The target is a Rieske domain-containing protein from Intrasporangiaceae.

Target sequence: MASARVASARVAPDLVALCGLKHVPTRHGAAITVAGVPLALFRAGDRVWAVEDRNPYTGCGVAGGRMSRVGRTPVVVSPMYHLVFDLRTGACLNAVGLPQQRLRTVPVEVVADVVHIDVTALRADRAVAVGVSA

Starting nanobody, numbered sequentially along the chain: QVQLQESGGGLVQPGGSLRLSCAASGSSRIIDIMGWYRQVPGKERELVATIFLDGDAIFADSARGRFTISRGNAKNTVYLQMNNLKPEDTAVYYCWSIGEDGNIGATWGQGTQVTVSS

The predicted pose of the binder on its target:
């Protein structure tokens, strides 16, 4: 049986520690840039969600939006157009006659009260978009 | 399933006021997020105001300073007080809500006409 130390060494190799859990606010998001990609982090209790900090309808950031919930679903309400995004799926819940577009979500893990993100998806996506190696 | 009924629209002169009301029925719990949008035929919808369960609110720039929004949580009602109305405020005003009564998603009312003209 692998020890706890060996199990820790087998955490996904592309996870990057971003910040302590306590530094993510609970009423709005925290903006952070990782590997050239602007991200927004949102927190409820010991759960964290990460999304690209770009409203798919406007191109503006969402980190300043109001964090809230609908039942058990974490949401952010965008500051300019009051669009409500499901933070788990990226779906816009009140797209009122607009084509459905998604806020890009990024997997997050909280390990020992530290927020980690998988940067492999960010690099691959950037490489496809601009033609640089990931 | 949630149903929304707006009321309080009508004809008013520039500079006047109206108070819109919206009552939600069919919800088994207090609705988390409610708000108003408006639409002029042939134009894009404009989200006007959003109110959260705790009474905090956000407004579109066109409404800020002239409109206020409030809610009665026990009855799942939302109100829009519109002051200093201008002809460009003429539109159909729709209440909307997002709850988890059944599937998560937005529900919209049938709308109430607001007309601002001399």
């Amino acid at each position: 049986m692998a020890s706890a130390r060996v199990a820790s060494a087998r955490v996904a190799p592309d996870l990057v520690a971003l910040c302590g859990l306590k530094h993510v606010p609970t009423r709005h998001g925290a903006a952070i840039t990782v590997a050239g990609v602007p991200l927004a982090l949102f927190r409820a209790g010991d759960r964290v969600w990460a999304v690209e900090d770009r409203n798919p309808y406007t191109g503006c950031g969402v980190a300043g939006g109001r964090m809230s919930r609908v039942g058990r679903t974490p949401v952010v309400v965008s500051p300019m157009y009051h669009l409500v995004f499901d933070l788990r799926t990226g779906a816009c819940l009140n797209a009122v006659g607009l084509p459905q577009q998604r806020l890009r979500t990024v997997p997050v893990e909280v390990v020992a009260d530290v927020v980690h993100i998988d940067v492999t998806a960010l690099r691959a996506d950037r490489a496809v978009a601009v033609g640089v190696s990931a | 399933q949630v149903q929304l009924q707006e009321s309080g629209g009508g004809l008013v002169q520039p500079g006047g006021s109206l108070r819109l009301s919206c009552a939600a029925s069919g919800s088994s719990r207090i609705i988390d997020i409610m708000g108003w949008y408006r639409q002029v035929p042939g134009k894009e919808r404009e989200l006007v105001a959003t109110i959260f369960l705790d009474g905090d609110a956000i407004f579109a720039d066109s409404a800020r300073g002239r409109f206020t929004i409030s809610r009665g949580n026990a009855k799942n009602t939302v109100y829009l007080q519109m002051n200093n109305l201008k002809p460009e405020d003429t539109a159909v005003y729709y209440c909307w809500s997002i709850g988890e009564d059944g599937n998560i998603g937005a529900t919209w009312g049938q709308g109430t006409q607001v007309t601002v003209s001399s």

All structures and binding changes here are a computational model's predictions, and none has been measured.

Trial 1 is D54N, which is predicted to be detrimental to binding. The binder's Asp54, in CDR2, forms a salt bridge with target Arg66, whereas Asn only grazes that arginine. The two side chains are nearly the same shape, so the charge is probably what matters. The starting design remains the running best.

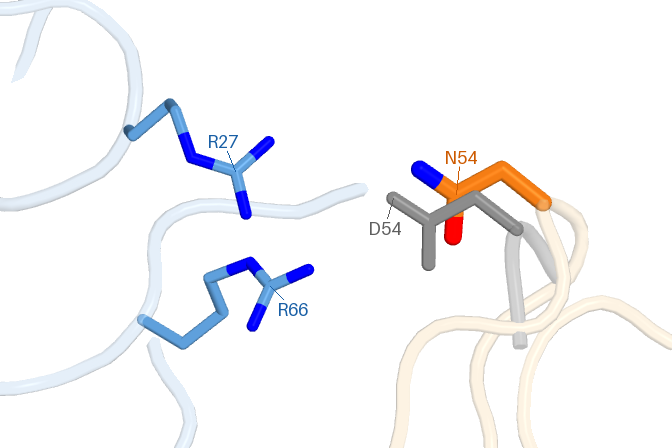
D54N beside target Arg27 and Arg66, with the old side chain in gray, the new one in orange and target residues in blue. In every panel, a dashed line is a polar contact in that particular model; the discussion ignores those that don't recur across predictions.

In trial 2, the predicted effect of I33L is about neutral. This CDR1 side chain trades packing on target Val70 for packing on target Val84, while the binder's Tyr37 and Arg45 lose contact with target Val96. Either aliphatic residue seems acceptable among these valines, and Ile33 stays.

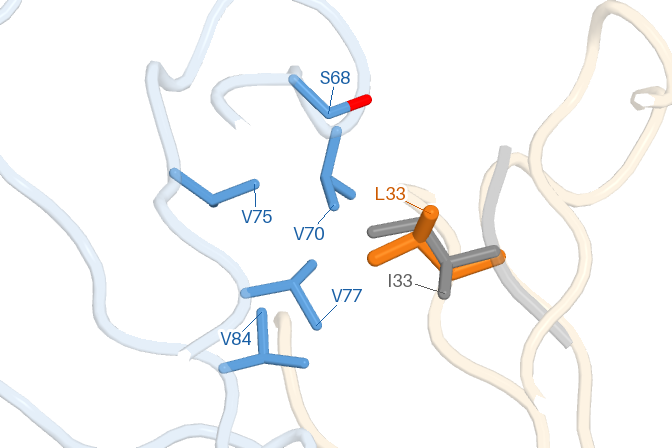
I33L with target Ser68, Val70, Val75, Val77 and Val84.

Trial 3, I98Q + I104T, yields a far looser binder in the model. These CDR3 isoleucines both rest on target Val70 and Leu93, with Ile98 also reaching Val84 and Asn94, and Ile104 reaching Thr73. The variant cannot be placed reliably on the target. Polar groups likely suit this greasy patch poorly, though the two substitutions can't be judged separately.

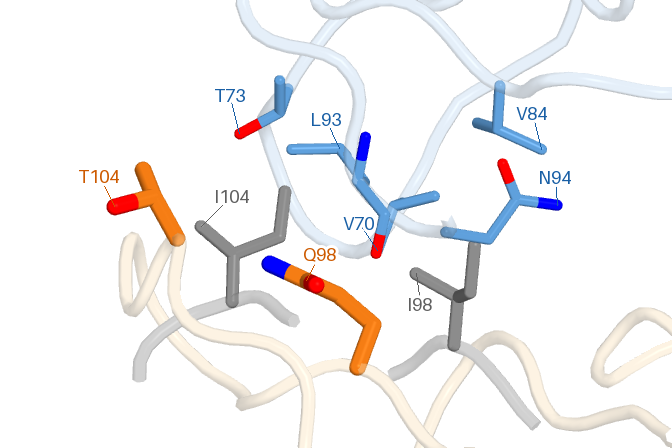
I98Q + I104T with target Val70, Thr73, Val84, Leu93 and Asn94.

For trial 4, T50I + D56P + G99F is predicted to hinder binding severely. In CDR2, Ile50 gives up the hydrogen bond Thr50 made to target His82, and Pro56 loses Asp56's salt bridges to target Arg27 and Arg66. The binder's Asp54 loses its bridge too, while Phe99 in CDR3 only skims target Val70, as Gly did. The lost charge pairing is a plausible cause, but nothing isolates it.

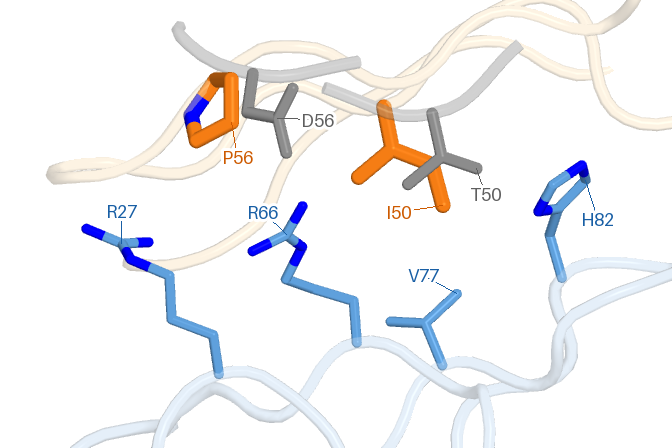
T50I + D56P with target Arg27, Arg66, Val77 and His82.

If you make F52D, as in trial 5, predicted binding goes down sharply. The CDR2 ring lies against target Arg66, Ser68 and Val77, and with Asp in its place no dependable binding arrangement emerges. An acid near an arginine may look attractive, but this spot appears to need nonpolar bulk.

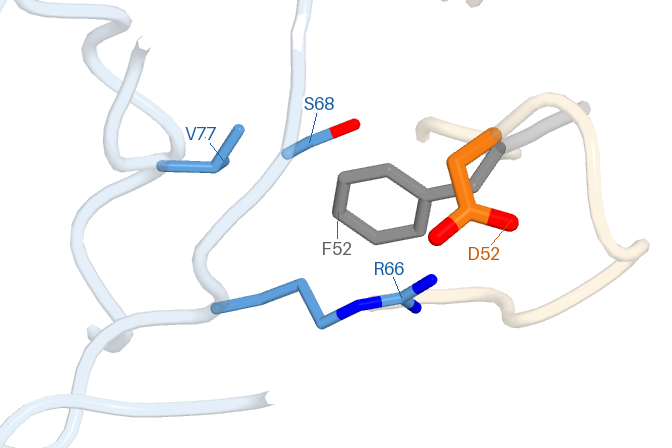
F52D laid onto the earlier design's pose, with target Arg66, Ser68 and Val77.

In trial 6, the I33S variant's modelled grip is much looser than before. The binder's Ile33 sits against target Val70, and the Ser version has no well-defined position on the target. Since Leu was tolerated, the likely requirement is a sizeable hydrophobic side chain, which small, polar Ser cannot supply.

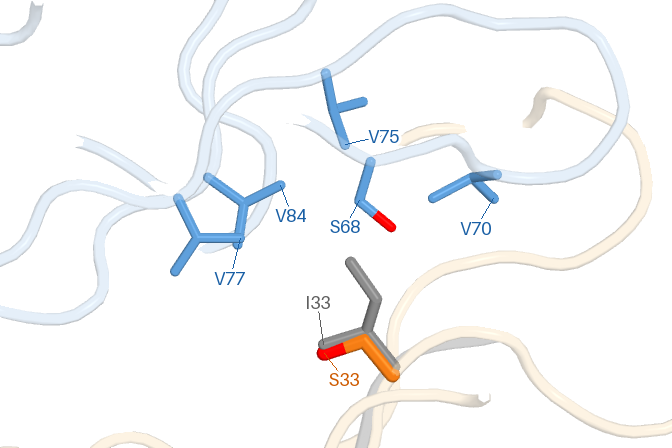
I33S laid onto the earlier design's pose, with target Ser68, Val70, Val75, Val77 and Val84.

Trial 7 combines D54N + I58V + I98F and is predicted to be highly detrimental. It removes the charge facing target Arg66, shortens the CDR2 side chain on target His82, and puts a ring where Ile98 met target Val70, Val84 and Leu93. The resulting complex is too uncertain to read. D54N alone cost less, so the other substitutions probably add to the damage.

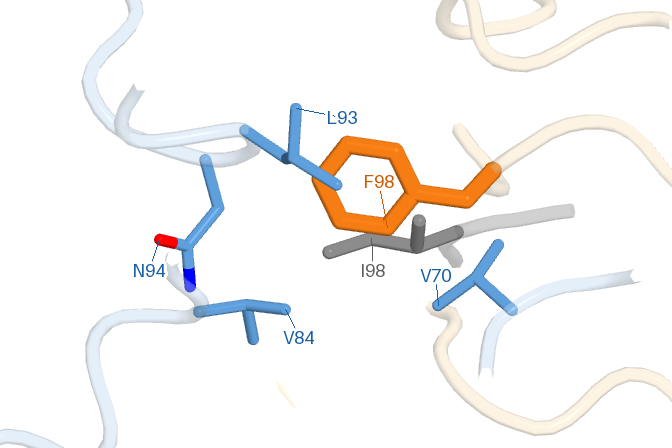
I98F with target Val70, Val84, Leu93 and Asn94.

The computed effect of R29L + F59N + I104V, trial 8, is roughly neutral. Binder position 29 makes no lasting contact either way, and position 59 only brushes target His82. Val104 keeps target Val70 and Leu93 but no longer reaches Thr73, and the binder's Arg45 and Glu100 lose hydrogen bonds to the target backbone. A smaller aliphatic residue seems tolerable at 104, but the starting design is still the running best.

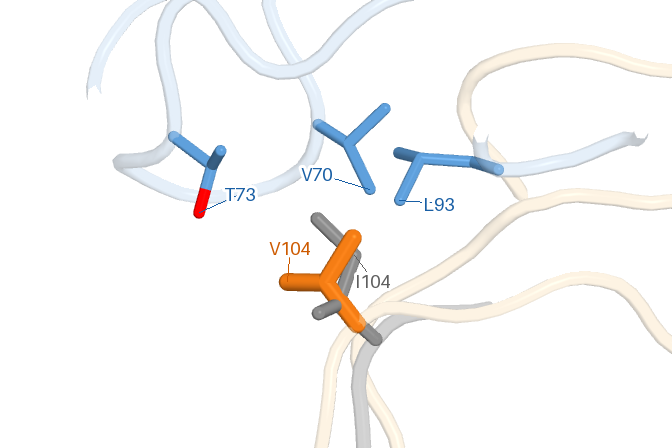
I104V with target Val70, Thr73 and Leu93.

Trial 9 applies T50I + F52I + I58M to CDR2 and yields a tighter predicted binder. Ile50 gives up the hydrogen bond to target His82, and Ile52 keeps Arg66 while covering less than Phe did. Met58, however, extends from target His82 to Arg66 and Val77. In the framework, Tyr37 gains a hydrogen bond to target Asn94 and Glu44 meets target Gly97, although the binder's Arg45, Ile98 and Ala106 each lose a contact.

Flexible Met may be covering surface that the ring vacated, but the credit belongs to the set. All three substitutions carry forward into the new running best.

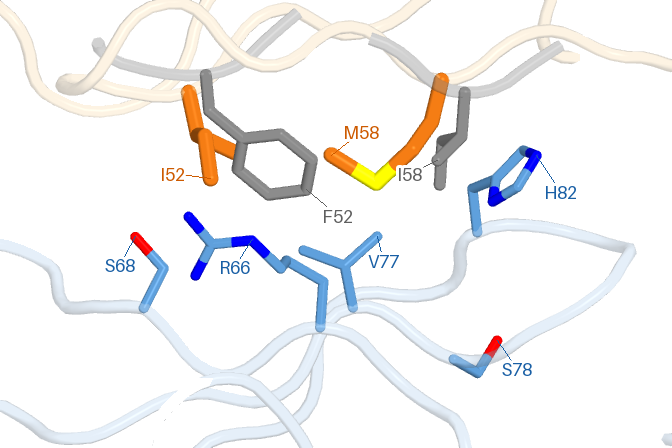
F52I + I58M with target Arg66, Ser68, Val77, Ser78 and His82.

In trial 10, I98L helps predicted binding. Leu touches the same target residues as Ile, namely Val70, Val84 and Leu93, so the contacts don't explain the gain. Moving the branch one carbon away from the backbone may simply give an easier fit. Leu98 joins the running best.

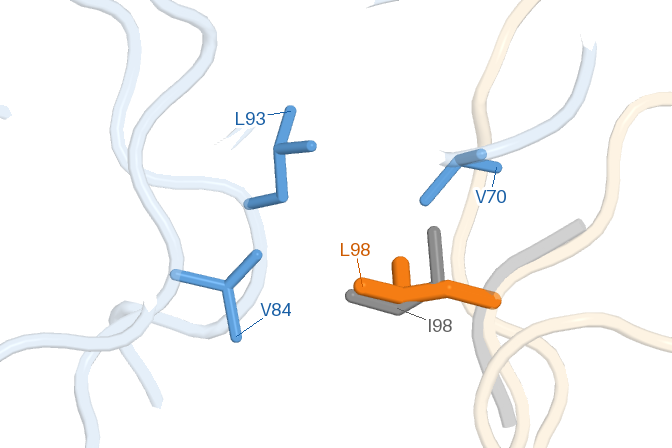
I98L with target Val70, Val84 and Leu93.

Make D32F, trial 11, and computed binding falls steeply. In the running best, this CDR1 aspartate lies against target Arg69 and Val70, forms a salt bridge with Arg69 and hydrogen-bonds to the Gly71 backbone. A phenyl ring can make neither polar interaction, which may be why the variant finds no convincing placement.

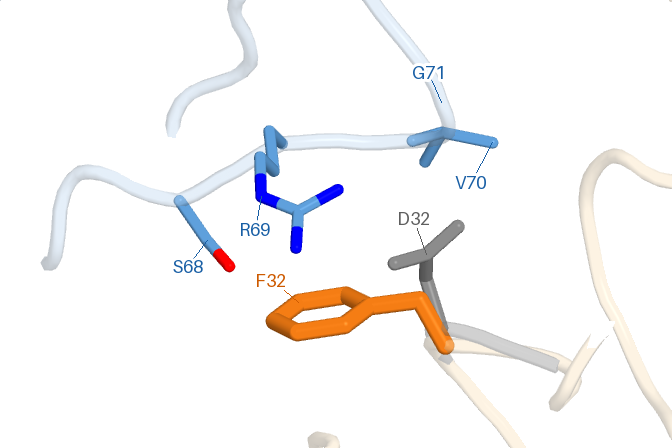
D32F laid onto the earlier design's pose, with target Ser68, Arg69, Val70 and Gly71.

With I52T + L98I in trial 12, the predicted grip is far looser than before. The binder's Ile52 now rests on target Arg66 and Ser68, but Thr only grazes Ser68, and nearby Asp54 loses its salt bridge to Arg66. Ile98 keeps the same partners but undoes the previous gain. Some of the loss probably comes from position 52, where nonpolar packing may help hold the neighboring charge pair together.

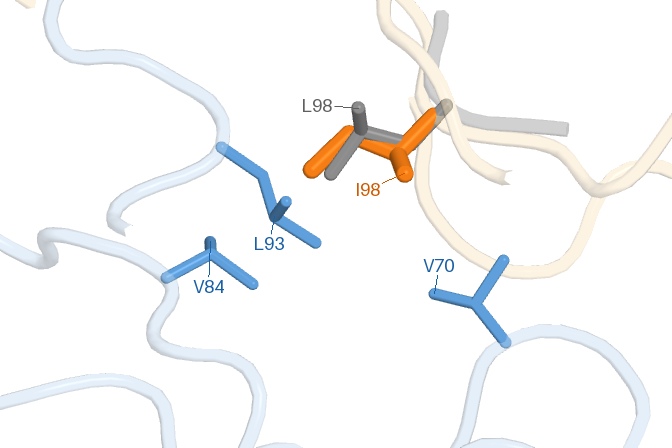
L98I with target Val70, Val84 and Leu93.

Trial 13, D56Y + L98F, is expected to be very detrimental to binding. It removes the acid that pairs with target Arg27 and Arg66 and enlarges the side chain on target Val70, Val84 and Leu93. No trustworthy complex results. Both variants carrying Phe98 have fared badly, as have both lacking Asp56, but always alongside other substitutions.

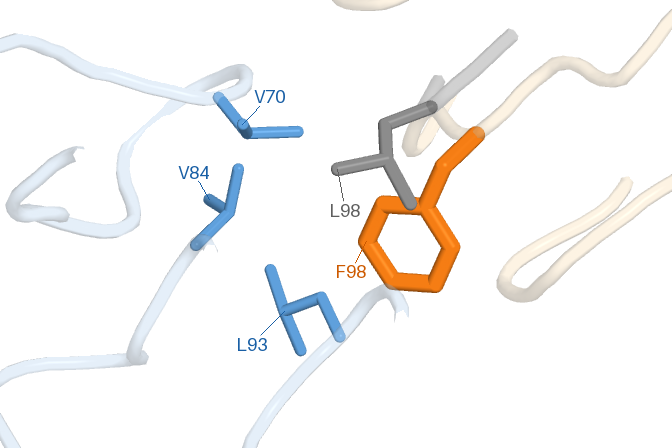
L98F with target Val70, Val84 and Leu93.

The modelled effect of I50T + M58T + W96T in trial 14 is strongly unfavorable. The binder's Ile50 has little direct contact, but Met58 spans target Arg66, Val77 and His82, and Trp96 in CDR3 leans on target Asn94. With three threonines, the binding position becomes uncertain. Thr50 was workable in the starting design, so suspicion falls more on the bulk lost at 58 and 96.

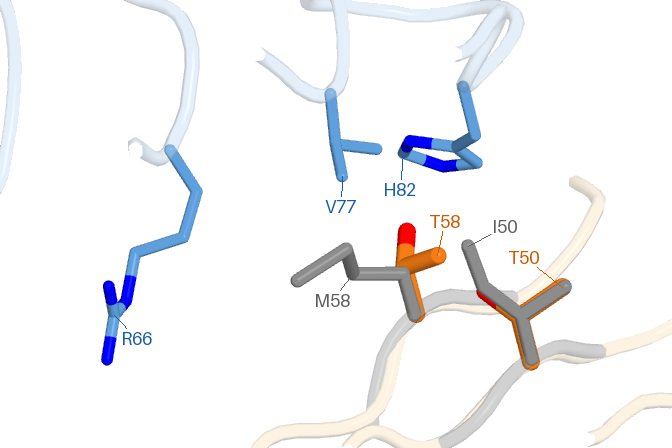
M58T + I50T laid onto the earlier design's pose, with target Arg66, Val77 and His82.

Trial 15, I50P, yields a much looser predicted binder. Ile50 only brushes target His82 and Pro makes no steady contact, yet the whole binder shifts. Its Asp32, Tyr37 and Leu47 lose their interactions with target Arg69, Asn94 and His82, respectively, and new packing by its Ile33, Ile51 and Leu53 doesn't compensate. Proline lacks a backbone NH and may distort the strand leading into CDR2.

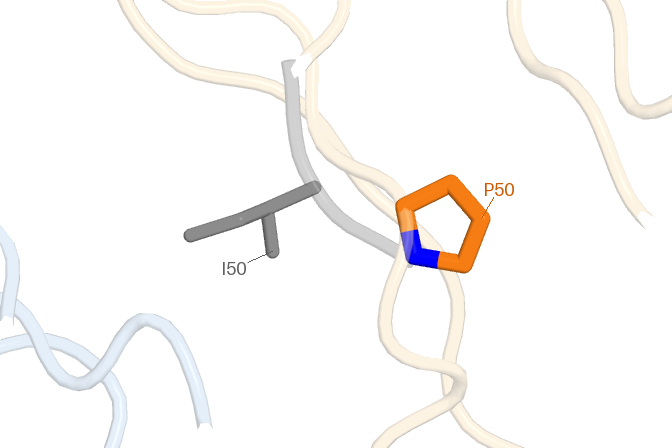
I50P, with the old binder laid onto the new pose and no target residue close enough to be drawn.

In trial 16, F59I + I104G hinders binding in the model. The backbone hydrogen bond that the binder's Phe59 now makes to target His82 gives way to a glancing contact. Gly104 has no side chain to cover target Val70, Thr73 and Leu93, although the binder's Ile33 picks up Val84. Either loss could contribute.

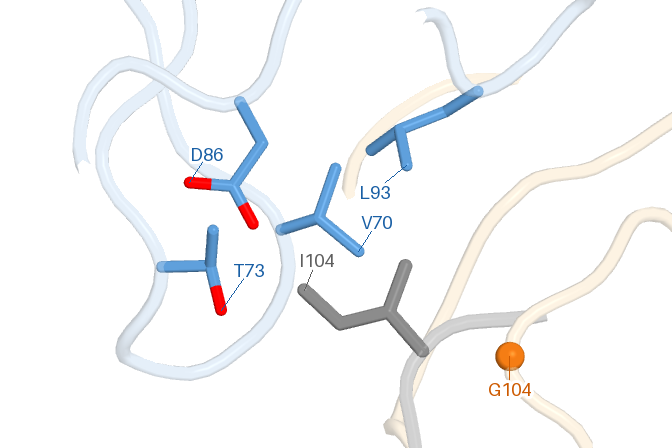
I104G with target Val70, Thr73, Asp86 and Leu93.

If you make D32W, trial 17, expected binding drops a long way. Trp does lie against target Arg69, Val70 and Gly71, but the salt bridge and backbone hydrogen bond are gone, and the binder's Glu44 loses target Gly97. Together with D32F, this suggests that aromatic surface cannot replace the aspartate's polar interactions.

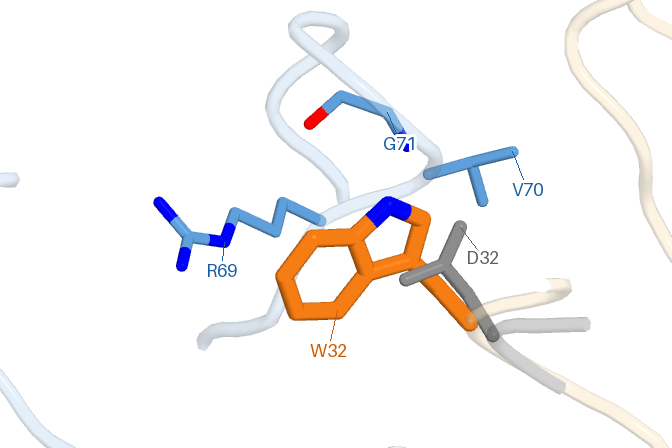
D32W with target Arg69, Val70 and Gly71.

In trial 18, the G99T + I104L variant's predicted grip is tighter than before. Thr99 skims target Val70 just as Gly did, and Leu104 keeps target Val70, Thr73 and Leu93, so the contacts offer no clear explanation. Leu might fit better, or Thr might stiffen CDR3. Both are carried forward.

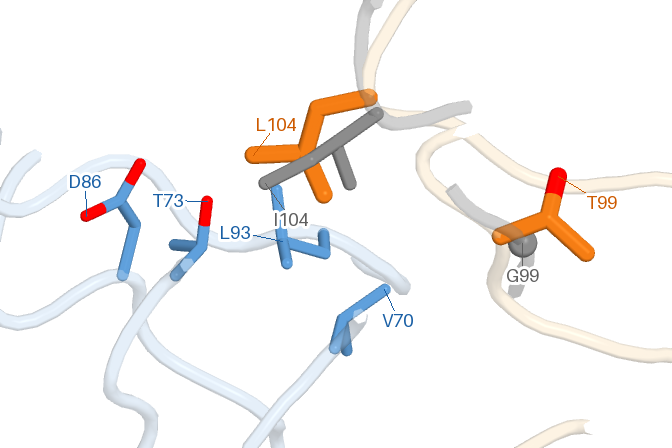
I104L + G99T with target Val70, Thr73, Asp86 and Leu93.

The best design overall is T50I + F52I + I58M + I98L + G99T + I104L, with a confidently modelled interface and far better predicted binding than the start.

Final sequence: QVQLQESGGGLVQPGGSLRLSCAASGSSRIIDIMGWYRQVPGKERELVAIIILDGDAMFADSARGRFTISRGNAKNTVYLQMNNLKPEDTAVYYCWSLTEDGNLGATWGQGTQVTVSS

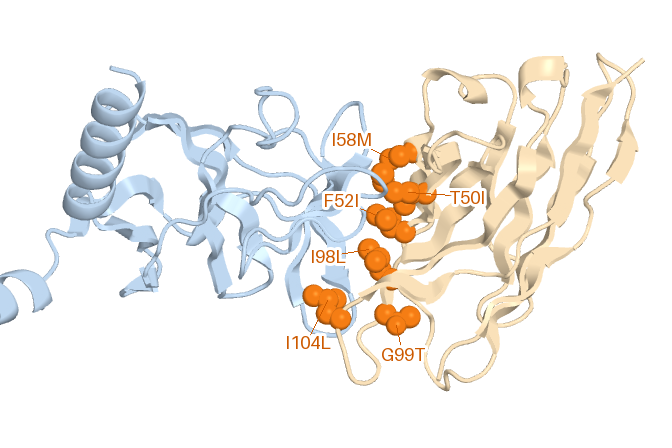
The whole final complex, with the target in pale blue, the binder in pale orange and the side chains that differ from the start as orange spheres.

For this target, the predictions favor aliphatic side chains over the patch formed by Val70, Val84 and Leu93. That means Ile or Leu at binder position 33 and Leu at 98 and 104, with the clearest evidence for Leu at 98. They also favor acids facing the target's arginines: Asp32 for Arg69, and Asp54 and Asp56 for Arg27 and Arg66. Beside those charges, the binder does best with nonpolar bulk at 52 and with Met58 stretching across target Arg66, Val77 and His82. Supporting contacts in the final model run from binder Tyr37 and Trp96 to target Asn94, from Tyr37 and Trp108 to target Val96, and from Glu100 to target Arg72 and Thr73.

The predictions argue against removing Asp54's charge, putting an aromatic at 32, placing small polar residues at 33 or 52, or introducing proline at 50. Replacing Asp56, using Gln or Phe at 98, putting Thr at 58 or 96, and using Thr or Gly at 104 also look risky, though these appear only in combinations.